# Minibinder mutations against a Hymenobacter protein

The target is a putative restriction endonuclease domain-containing protein from Hymenobacter.

Target sequence: MGQAESGARRYTVAEYMAMEAAADVRHEFFEGEVFAMSGASTTHNILVLNCAFALRTGLRGQPCRVFTESVQLAVESGRYYNYPDVLVTCAPADLAAQRTVTEPVLIIEVLSKSTANRDRSWKFNQYKNIASLRHYLLVSQTTCLVEWYRREASGVWSFTPLAAFSDEIVISELALTLRLQAIYEDAGITQMSIHPEPEVPEE

Starting minibinder: SLDERVEIRSDSGAALILEGDRLTFSSDAEGVSDDDNLEFVDIGADDPERRRLALESLYIRFLDRFDLDDDDVYEVR

Predicted starting complex, target first:
Amino acid sequence: MGQAESGARRYTVAEYMAMEAAADVRHEFFEGEVFAMSGASTTHNILVLNCAFALRTGLRGQPCRVFTESVQLAVESGRYYNYPDVLVTCAPADLAAQRTVTEPVLIIEVLSKSTANRDRSWKFNQYKNIASLRHYLLVSQTTCLVEWYRREASGVWSFTPLAAFSDEIVISELALTLRLQAIYEDAGITQMSIHPEPEVPEE
Amino acid sequence: SLDERVEIRSDSGAALILEGDRLTFSSDAEGVSDDDNLEFVDIGADDPERRRLALESLYIRFLDRFDLDDDDVYEVR
């Protein structure tokens, strides 16, 4: 989440929605504060496109939609609204919605080169409370690395870092599998060694 | 190994604990709600290198979550 646009001013949800309808730049909203969204790198754009393409292809014929960047998510109605890089919803109310969705199954965020890791950790803490959400992916734009948060049947989350192009993300709720190779296609990113070269023993 | 335990604490009351395949963030500081605590399961149970990478990644998340630097924490033996 970037810097608050007005600092001291608090917006009602109605004021925020009116502003968003007229704005040239999208804003996130949290508890009365609004935050202008910044532009993205070409690498960020390629990664978003690759994710959306793989998902759209895999969801063909299913009652699900893949949305990128311009569709608003009510993370918590009345409190937090943002624009995830990629989201998937299969909820009938969301499929009928014009602007704002509420029941994503999957959210993907492509990490900025920013040092604002706090936004990353804070967003998961908010997203984990979305009852429909089963998968949250953090995609690095600097190395081949996808951090996969998956909600277990118990409601507790698992965390799996994936760093090989051959690694797969099985999204059973959507009957599809994402491969890191497809996510990183043409992104100009090399595979990070998950198994660093071992120390050579002196013989 | 799943028998290993890692415990990292701050003087401010935050803790990162890895036990078996379960990792938790917690804090006993005043003003921190239970909702600020996090639990993750299935941490690298079958792959030591993935477990190491997961711990490294979640350590950074822990520091960030509780506004800590490396100098603010210590490992409990």
């Amino acid at each position: 989440m970037g810097q608050a646009e007005s600092g001291a001013r608090r917006y009602t949800v109605a004021e925020y929605m009116a502003m968003e309808a007229a704005a040239d730049v999208r804003h996130e909203f949290f508890e009365g504060e609004v935050f202008a969204m910044s532009g993205a790198s070409t690498t960020h754009n390629i990664l978003v496109l690759n994710c959306a393409f793989a998902l759209r292809t895999g969801l063909r014929g299913q009652p699900c939609r893949v949305f990128t960047e311009s569709v608003q998510l009510a993370v918590e109605s009345g409190r937090y609204y943002n624009y995830p890089d990629v989201l998937v919803t299969c909820a009938p109310a969301d499929l009928a919605a014009q602007r704002t969705v509420t029941e994503p199954v999957l959210i993907i965020e492509v990490l900025s080169k920013s040092t604002a890791n706090r936004d990353r950790s804070w967003k998961f803490n908010q997203y984990k409370n979305i009852a429909s959400l089963r998968h949250y992916l953090l995609v690095s734009q600097t190395t081949c690395l996808v951090e996969w948060y998956r909600r277990e049947a118990s409601g507790v989350w698992s965390f799996t870092p994936l760093a090989a192009f051959s690694d797969e993300i099985v999204i059973s709720e959507l009957a599809l599998t994402l491969r890191l190779q497809a996510i990183y296609e043409d992104a100009g990113i090399t595979q990070m060694s998950i198994h660093p070269e071992p120390e050579v023993p002196e013989e | 190994s799943l028998d290993e335990r890692v415990e990292i604490r701050s003087d401010s009351g935050a803790a990162l604990i890895l036990e078996g395949d379960r990792l938790t963030f917690s804090s006993d500081a005043e003003g921190v709600s239970d909702d600020d605590n996090l639990e993750f399961v299935d941490i690298g149970a079958d792959d030591p290198e993935r477990r190491r990478l997961a711990l490294e990644s979640l350590y950074i998340r822990f520091l960030d979550r509780f506004d800590l630097d490396d100098d603010d924490v210590y490992e409990v033996r």

All structures and binding outcomes here come from prediction rather than measurement.

## The binder's helix

Step 1. Is the interaction with the target likely to be reinforced by the binder mutation Ile60→Val?

Result: No, it is likely left as is. Neither side chain makes steady contact with the target from this helix position. The parent, meaning the best design so far, remains the starting sequence.

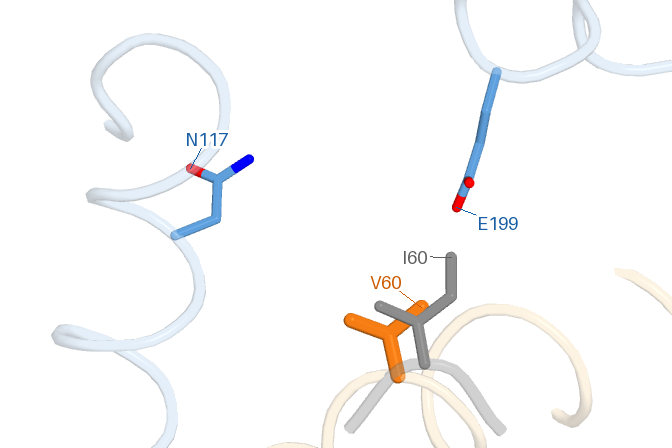
Ile60→Val near target Asn117 and Glu199, with the old side chain gray, the new one orange and target residues blue. The close-ups each come from a single predicted structure, whose polar contacts are dashed; the discussion ignores those that don't recur across predictions.

Step 2. Is the Leu58→Asn variant predicted to hold onto the target as well as the parent?

Result: No, it is predicted to hold on far less well. Leu58 rests against Phe159 on a target strand, whereas the variant cannot be placed reliably on the target. A polar amide is probably a poor cover for that aromatic ring, and leucine stays.

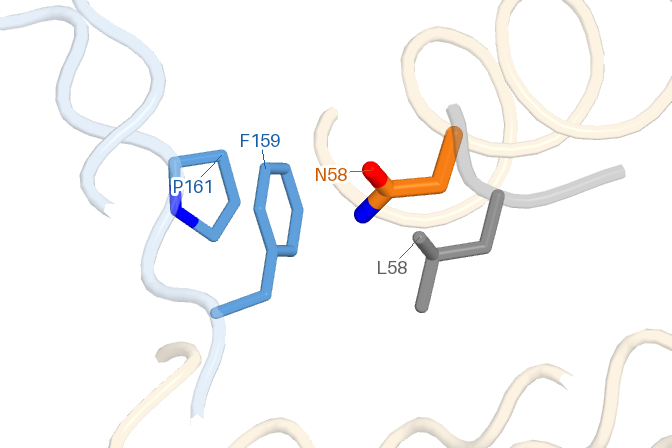
Leu58→Asn with target Phe159 and Pro161.

Step 3. Is Arg61→Phe likely to be harmful to binding?

Result: No, it is likely to be highly beneficial. Arg61 forms a salt bridge with target Glu147 and a hydrogen bond to Tyr149, but lies near the target's positively charged Arg120. Phenylalanine instead nestles against target Arg120, Ser121, Phe124 and Tyr149. Aromatic packing and relief from repulsion plausibly outweigh the lost polar bonds. This variant becomes the parent.

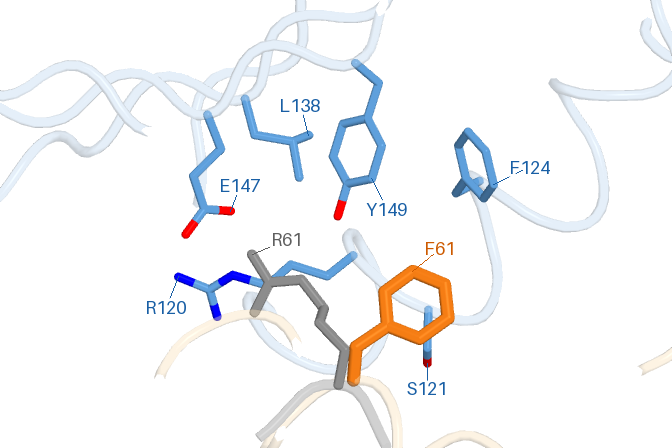
Arg61→Phe with target Arg120, Ser121, Phe124, Glu147 and Tyr149.

Step 4. Evaluate Ser57→Ile: is the predicted binder better, worse or equivalent?

Result: A better binder is predicted. Serine hydrogen-bonds to target Glu147 and touches Phe159. Isoleucine gives up that bond but lies against both residues and reaches target Arg120, Leu145 and Pro198, probably filling a partly nonpolar space. The mutation is carried forward alongside Phe61.

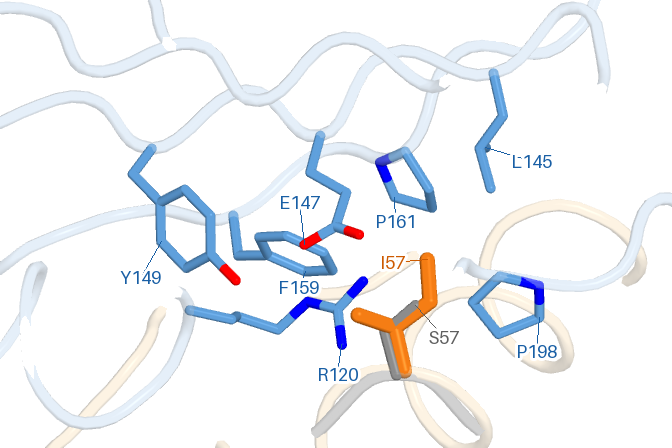
Ser57→Ile with target Arg120, Leu145, Glu147, Phe159 and Pro198.

Step 5. Is Ile57→Met likely to reinforce the interaction?

Result: No, it likely undermines it. Methionine keeps target Glu147 and Phe159 and adds Pro161, but loses Arg120, Leu145 and Pro198. A backbone hydrogen bond between binder Val41 and target Phe159 also disappears. The flexible chain may fill this space less snugly than isoleucine, which is retained.

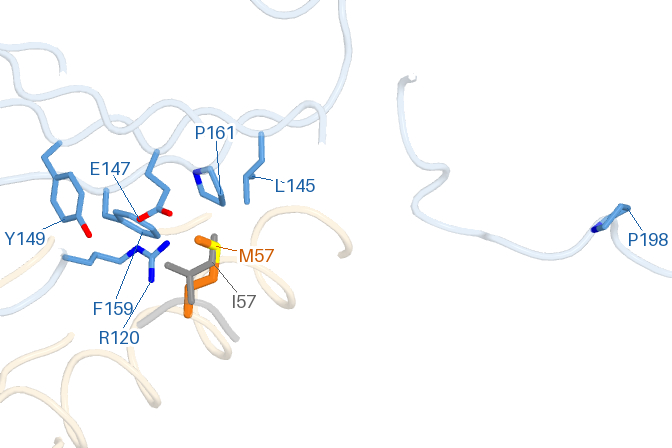
Ile57→Met with target Leu145, Glu147, Phe159 and Pro161.

Step 6. With Ser10→Thr in its first strand and Arg50→Gln in its helix, is the binder expected to hold on as well as before?

Result: No, it is expected to hold on far less well. Position 10 has no lasting target contact in either form. Arg50 forms a salt bridge with target Asp167, bonds to the backbone of Pro161 and leans on Thr160. Glutamine only grazes this region, and the binder shifts on the target. Losing arginine is the likelier cause, though the paired mutations cannot be separated here. Neither is kept.

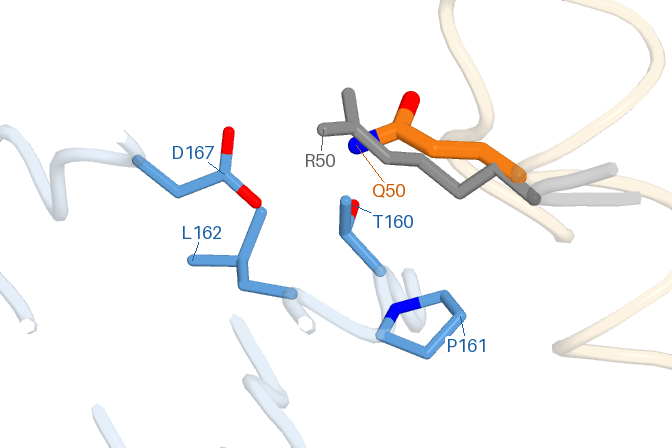
Arg50→Gln with target Thr160, Pro161, Leu162 and Asp167.

Step 7. Is Ile57→Phe likely to harm binding?

Result: Yes, it is likely harmful. The ring keeps isoleucine's target partners except Arg120, but binder Val41 loses its backbone bond to target Phe159, and binder Ile43 loses contact with the same residue. The extra bulk may disturb the seating of the binder's strand. Ile57 stays.

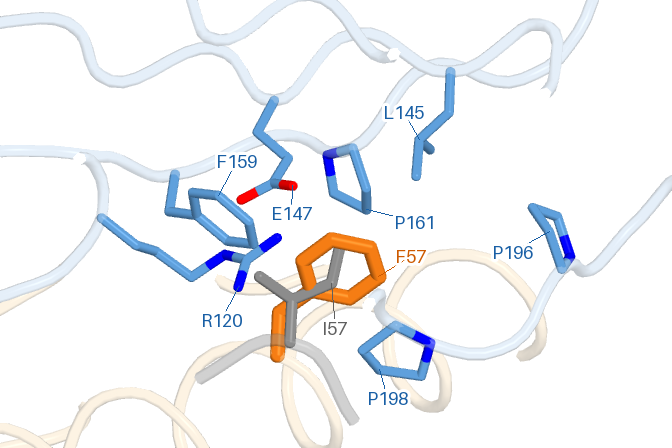
Ile57→Phe with target Arg120, Leu145, Glu147, Phe159 and Pro198.

Step 8. Evaluate Leu53→Ile: better, worse or equivalent in predicted binding?

Result: The two are predicted to be equivalent. Both side chains rest on target Pro161, which suggests that this nonpolar contact tolerates either branching pattern. The parent keeps leucine.

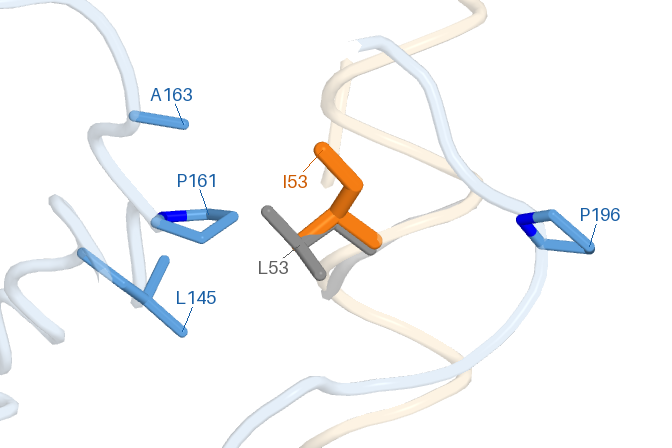
Leu53→Ile with target Leu145, Pro161, Ala163 and Pro196.

Step 9. Is the interaction likely to be reinforced by Arg50→Trp?

Result: No, it is likely to be severely undermined. Tryptophan merely brushes target Pro161, losing both the hydrogen bond to its backbone and the salt bridge with target Asp167. Together with step 6, this suggests that the site depends on arginine's charge and hydrogen bonding, which bulk cannot replace. Arg50 remains.

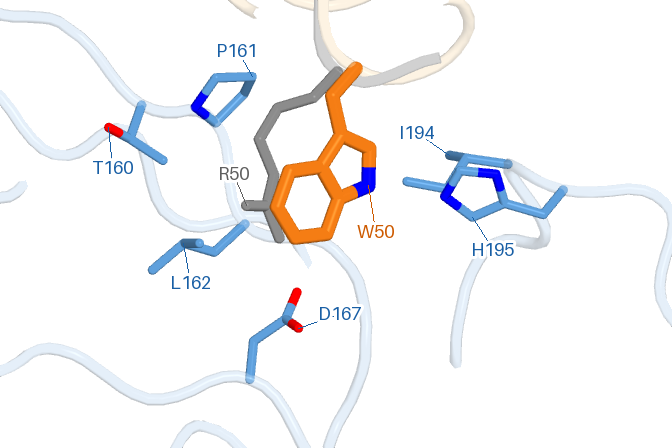
Arg50→Trp with target Thr160, Pro161 and Asp167.

## The fourth strand and the neighboring helix

Step 10. Is the binder predicted to hold on as well with Glu39→Leu in its fourth strand?

Result: No, its predicted hold is weaker. Glu39 lies against target Val156, while leucine only skims target Phe124 and Trp157. Binder Phe40, Val41 and Ile43 also lose contacts with target Phe159, so the mutation may unsettle the strand. It is not carried forward.

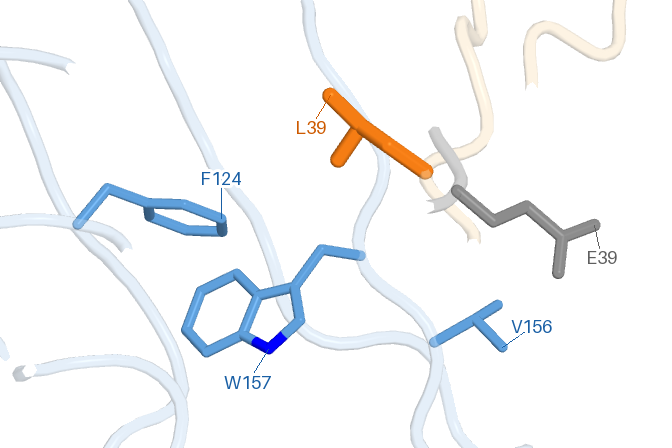
Glu39→Leu with target Phe124, Val156 and Trp157.

Step 11. Back on the helix, is Leu58→Met likely to be harmful?

Result: No, it is likely neutral. Methionine preserves the contact with target Phe159 and also reaches Tyr149. Set beside asparagine in step 2, this suggests that nonpolar character matters more here than exact shape. The parent is unchanged.

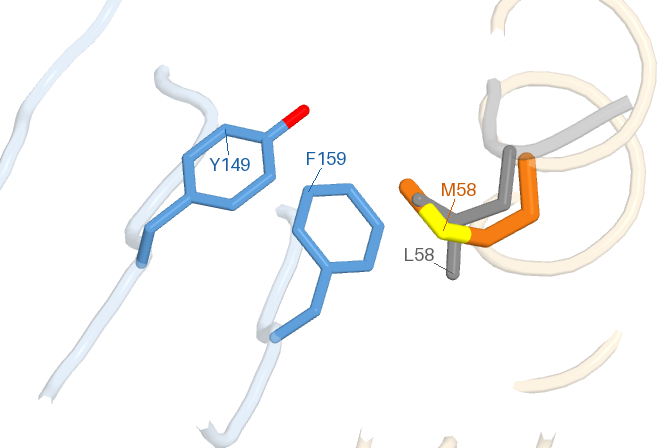
Leu58→Met with target Tyr149 and Phe159.

Step 12. Evaluate the helix mutation Arg52→Ser: is a better, worse or equivalent binder expected?

Result: An equivalent binder is expected. Arginine touches and hydrogen-bonds to His195 in a target loop, whereas serine finds no regular partner. That bond apparently contributes little. The parent keeps Arg52.

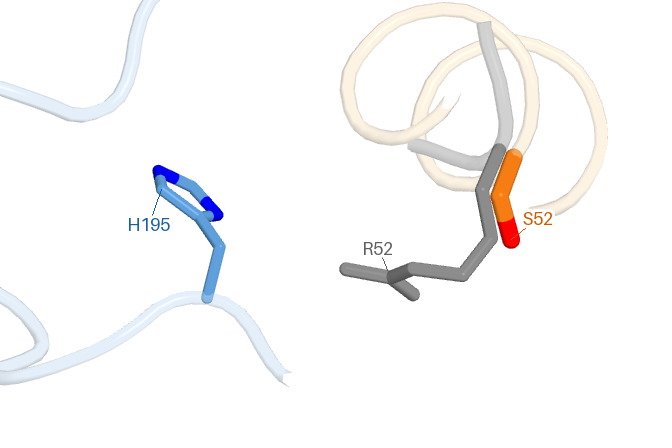
Arg52→Ser with target His195.

Step 13. Is the Arg52→Glu variant predicted to hold onto the target as well as before?

Result: Yes, it is predicted to hold on about as well. Glutamate makes only glancing contact with target His195, and the hydrogen bond is gone. Tolerance of a reversed charge suggests a peripheral position, unlike nearby binder Arg50. The parent again stands.

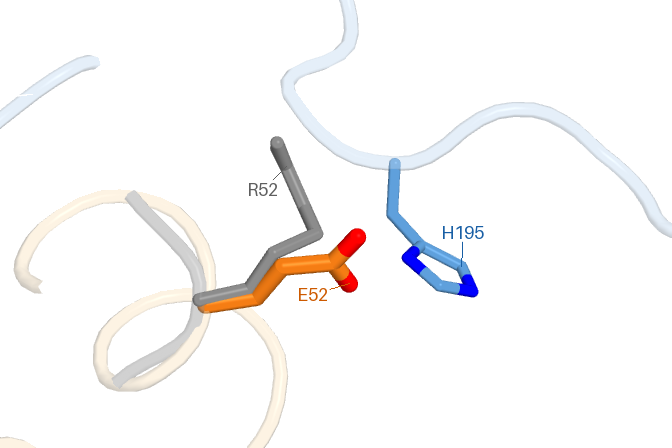
Arg52→Glu with target His195.

## The strand, its adjoining loop and the helix end

Step 14. Is Ile43→Glu, in the loop after the fourth strand, likely to harm binding?

Result: Yes, it is likely harmful. Isoleucine sits against target Phe159. Glutamate gains a backbone bond to that residue, contact with target Ser158 and a salt bridge with Arg150, but approaches the target's negative Glu152. Repulsion and lost packing, including that of binder Val41 on target Val156, may outweigh the gains. Ile43 stays.

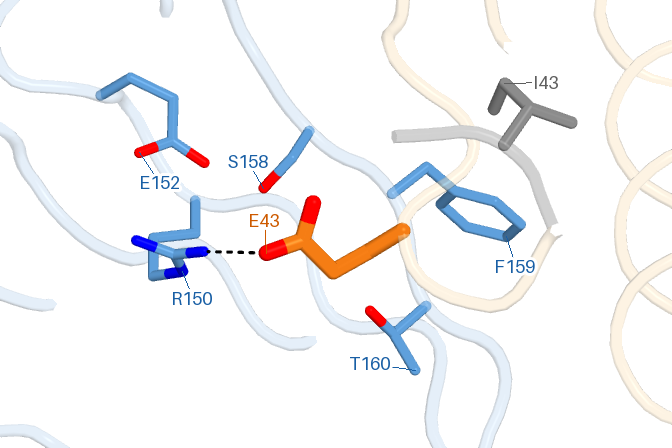
Ile43→Glu, with the old binder overlaid on the new pose, beside target Arg150, Glu152, Ser158 and Phe159.

Step 15. Are Asp42→Val in the strand and Arg65→Gln at the helix end together likely to reinforce the interaction?

Result: Yes, it is likely reinforced. Position 42 has only marginal target contact before and after. Arg65 brushes target Ser121 and Asn125, whereas glutamine hydrogen-bonds to Asn125. Elsewhere, binder Asp35 gains a salt bridge with target Lys128, and binder Ile43 trades packing on target Phe159 for a backbone bond to it. These polar links may explain the gain, but neither mutation can be credited alone. Both enter the parent.

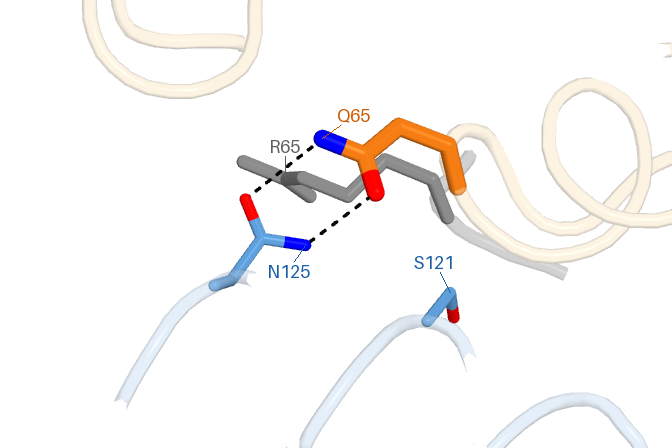
Arg65→Gln with target Ser121 and Asn125.

Step 16. Evaluate the strand mutation Val41→Leu: is the predicted binder better, worse or equivalent?

Result: It is predicted to be equivalent. Either residue touches target Ser158 and forms backbone hydrogen bonds with Trp157 and Phe159. Because this pairing uses main-chain atoms, a modest side-chain change probably matters little. Val41 is retained.

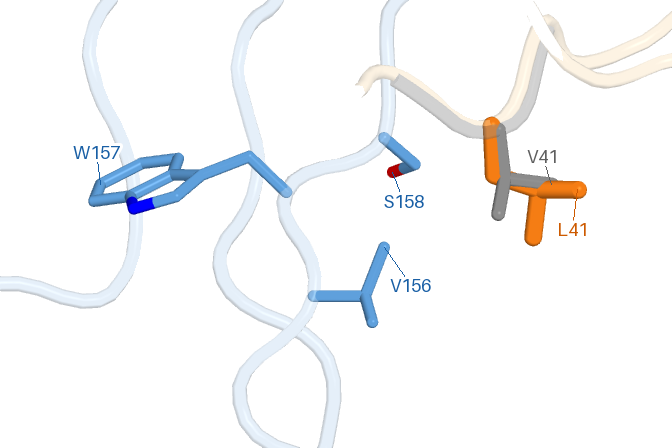
Val41→Leu with target Val156, Trp157 and Ser158.

## The whole interface

The best design carries Asp42→Val, Ser57→Ile, Arg61→Phe and Arg65→Gln. Its predicted binding is far better than that of the start, and its interface is modelled with confidence.

Final sequence: SLDERVEIRSDSGAALILEGDRLTFSSDAEGVSDDDNLEFVVIGADDPERRRLALEILYIFFLDQFDLDDDDVYEVR

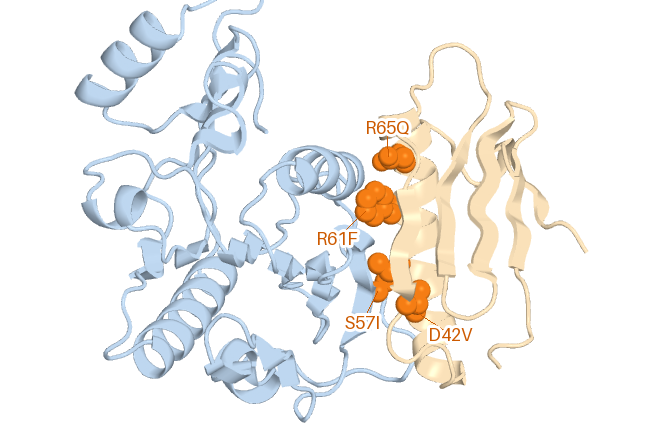
The final complex, with the target pale blue, the binder pale orange and side chains that differ from the start as orange spheres.

The predictions favor a nonpolar binder face over target Phe124, Tyr149, Phe159 and Pro161. On the binder, this means phenylalanine at 61, compact, branched isoleucine at 57, leucine or methionine at 58, and leucine or isoleucine at 53. Binder Leu38, Phe40 and Ala54 complete the face, though they are untested.

Around that core, the predictions favor binder Arg50 reaching target Asp167, and backbone pairing from binder positions 41 and 43 to the target strand bearing Trp157 and Phe159. Binder Val42 and Gln65 are favored as a pair, while positions 41, 52 and 60 tolerate the substitutions tried.

The changes to avoid in the binder are replacing Arg50, a small polar residue at 58, arginine at 61, methionine or phenylalanine at 57, leucine at 39 and glutamate at 43. A salt bridge with a like charge close by appears to be a poor trade for good packing on this target.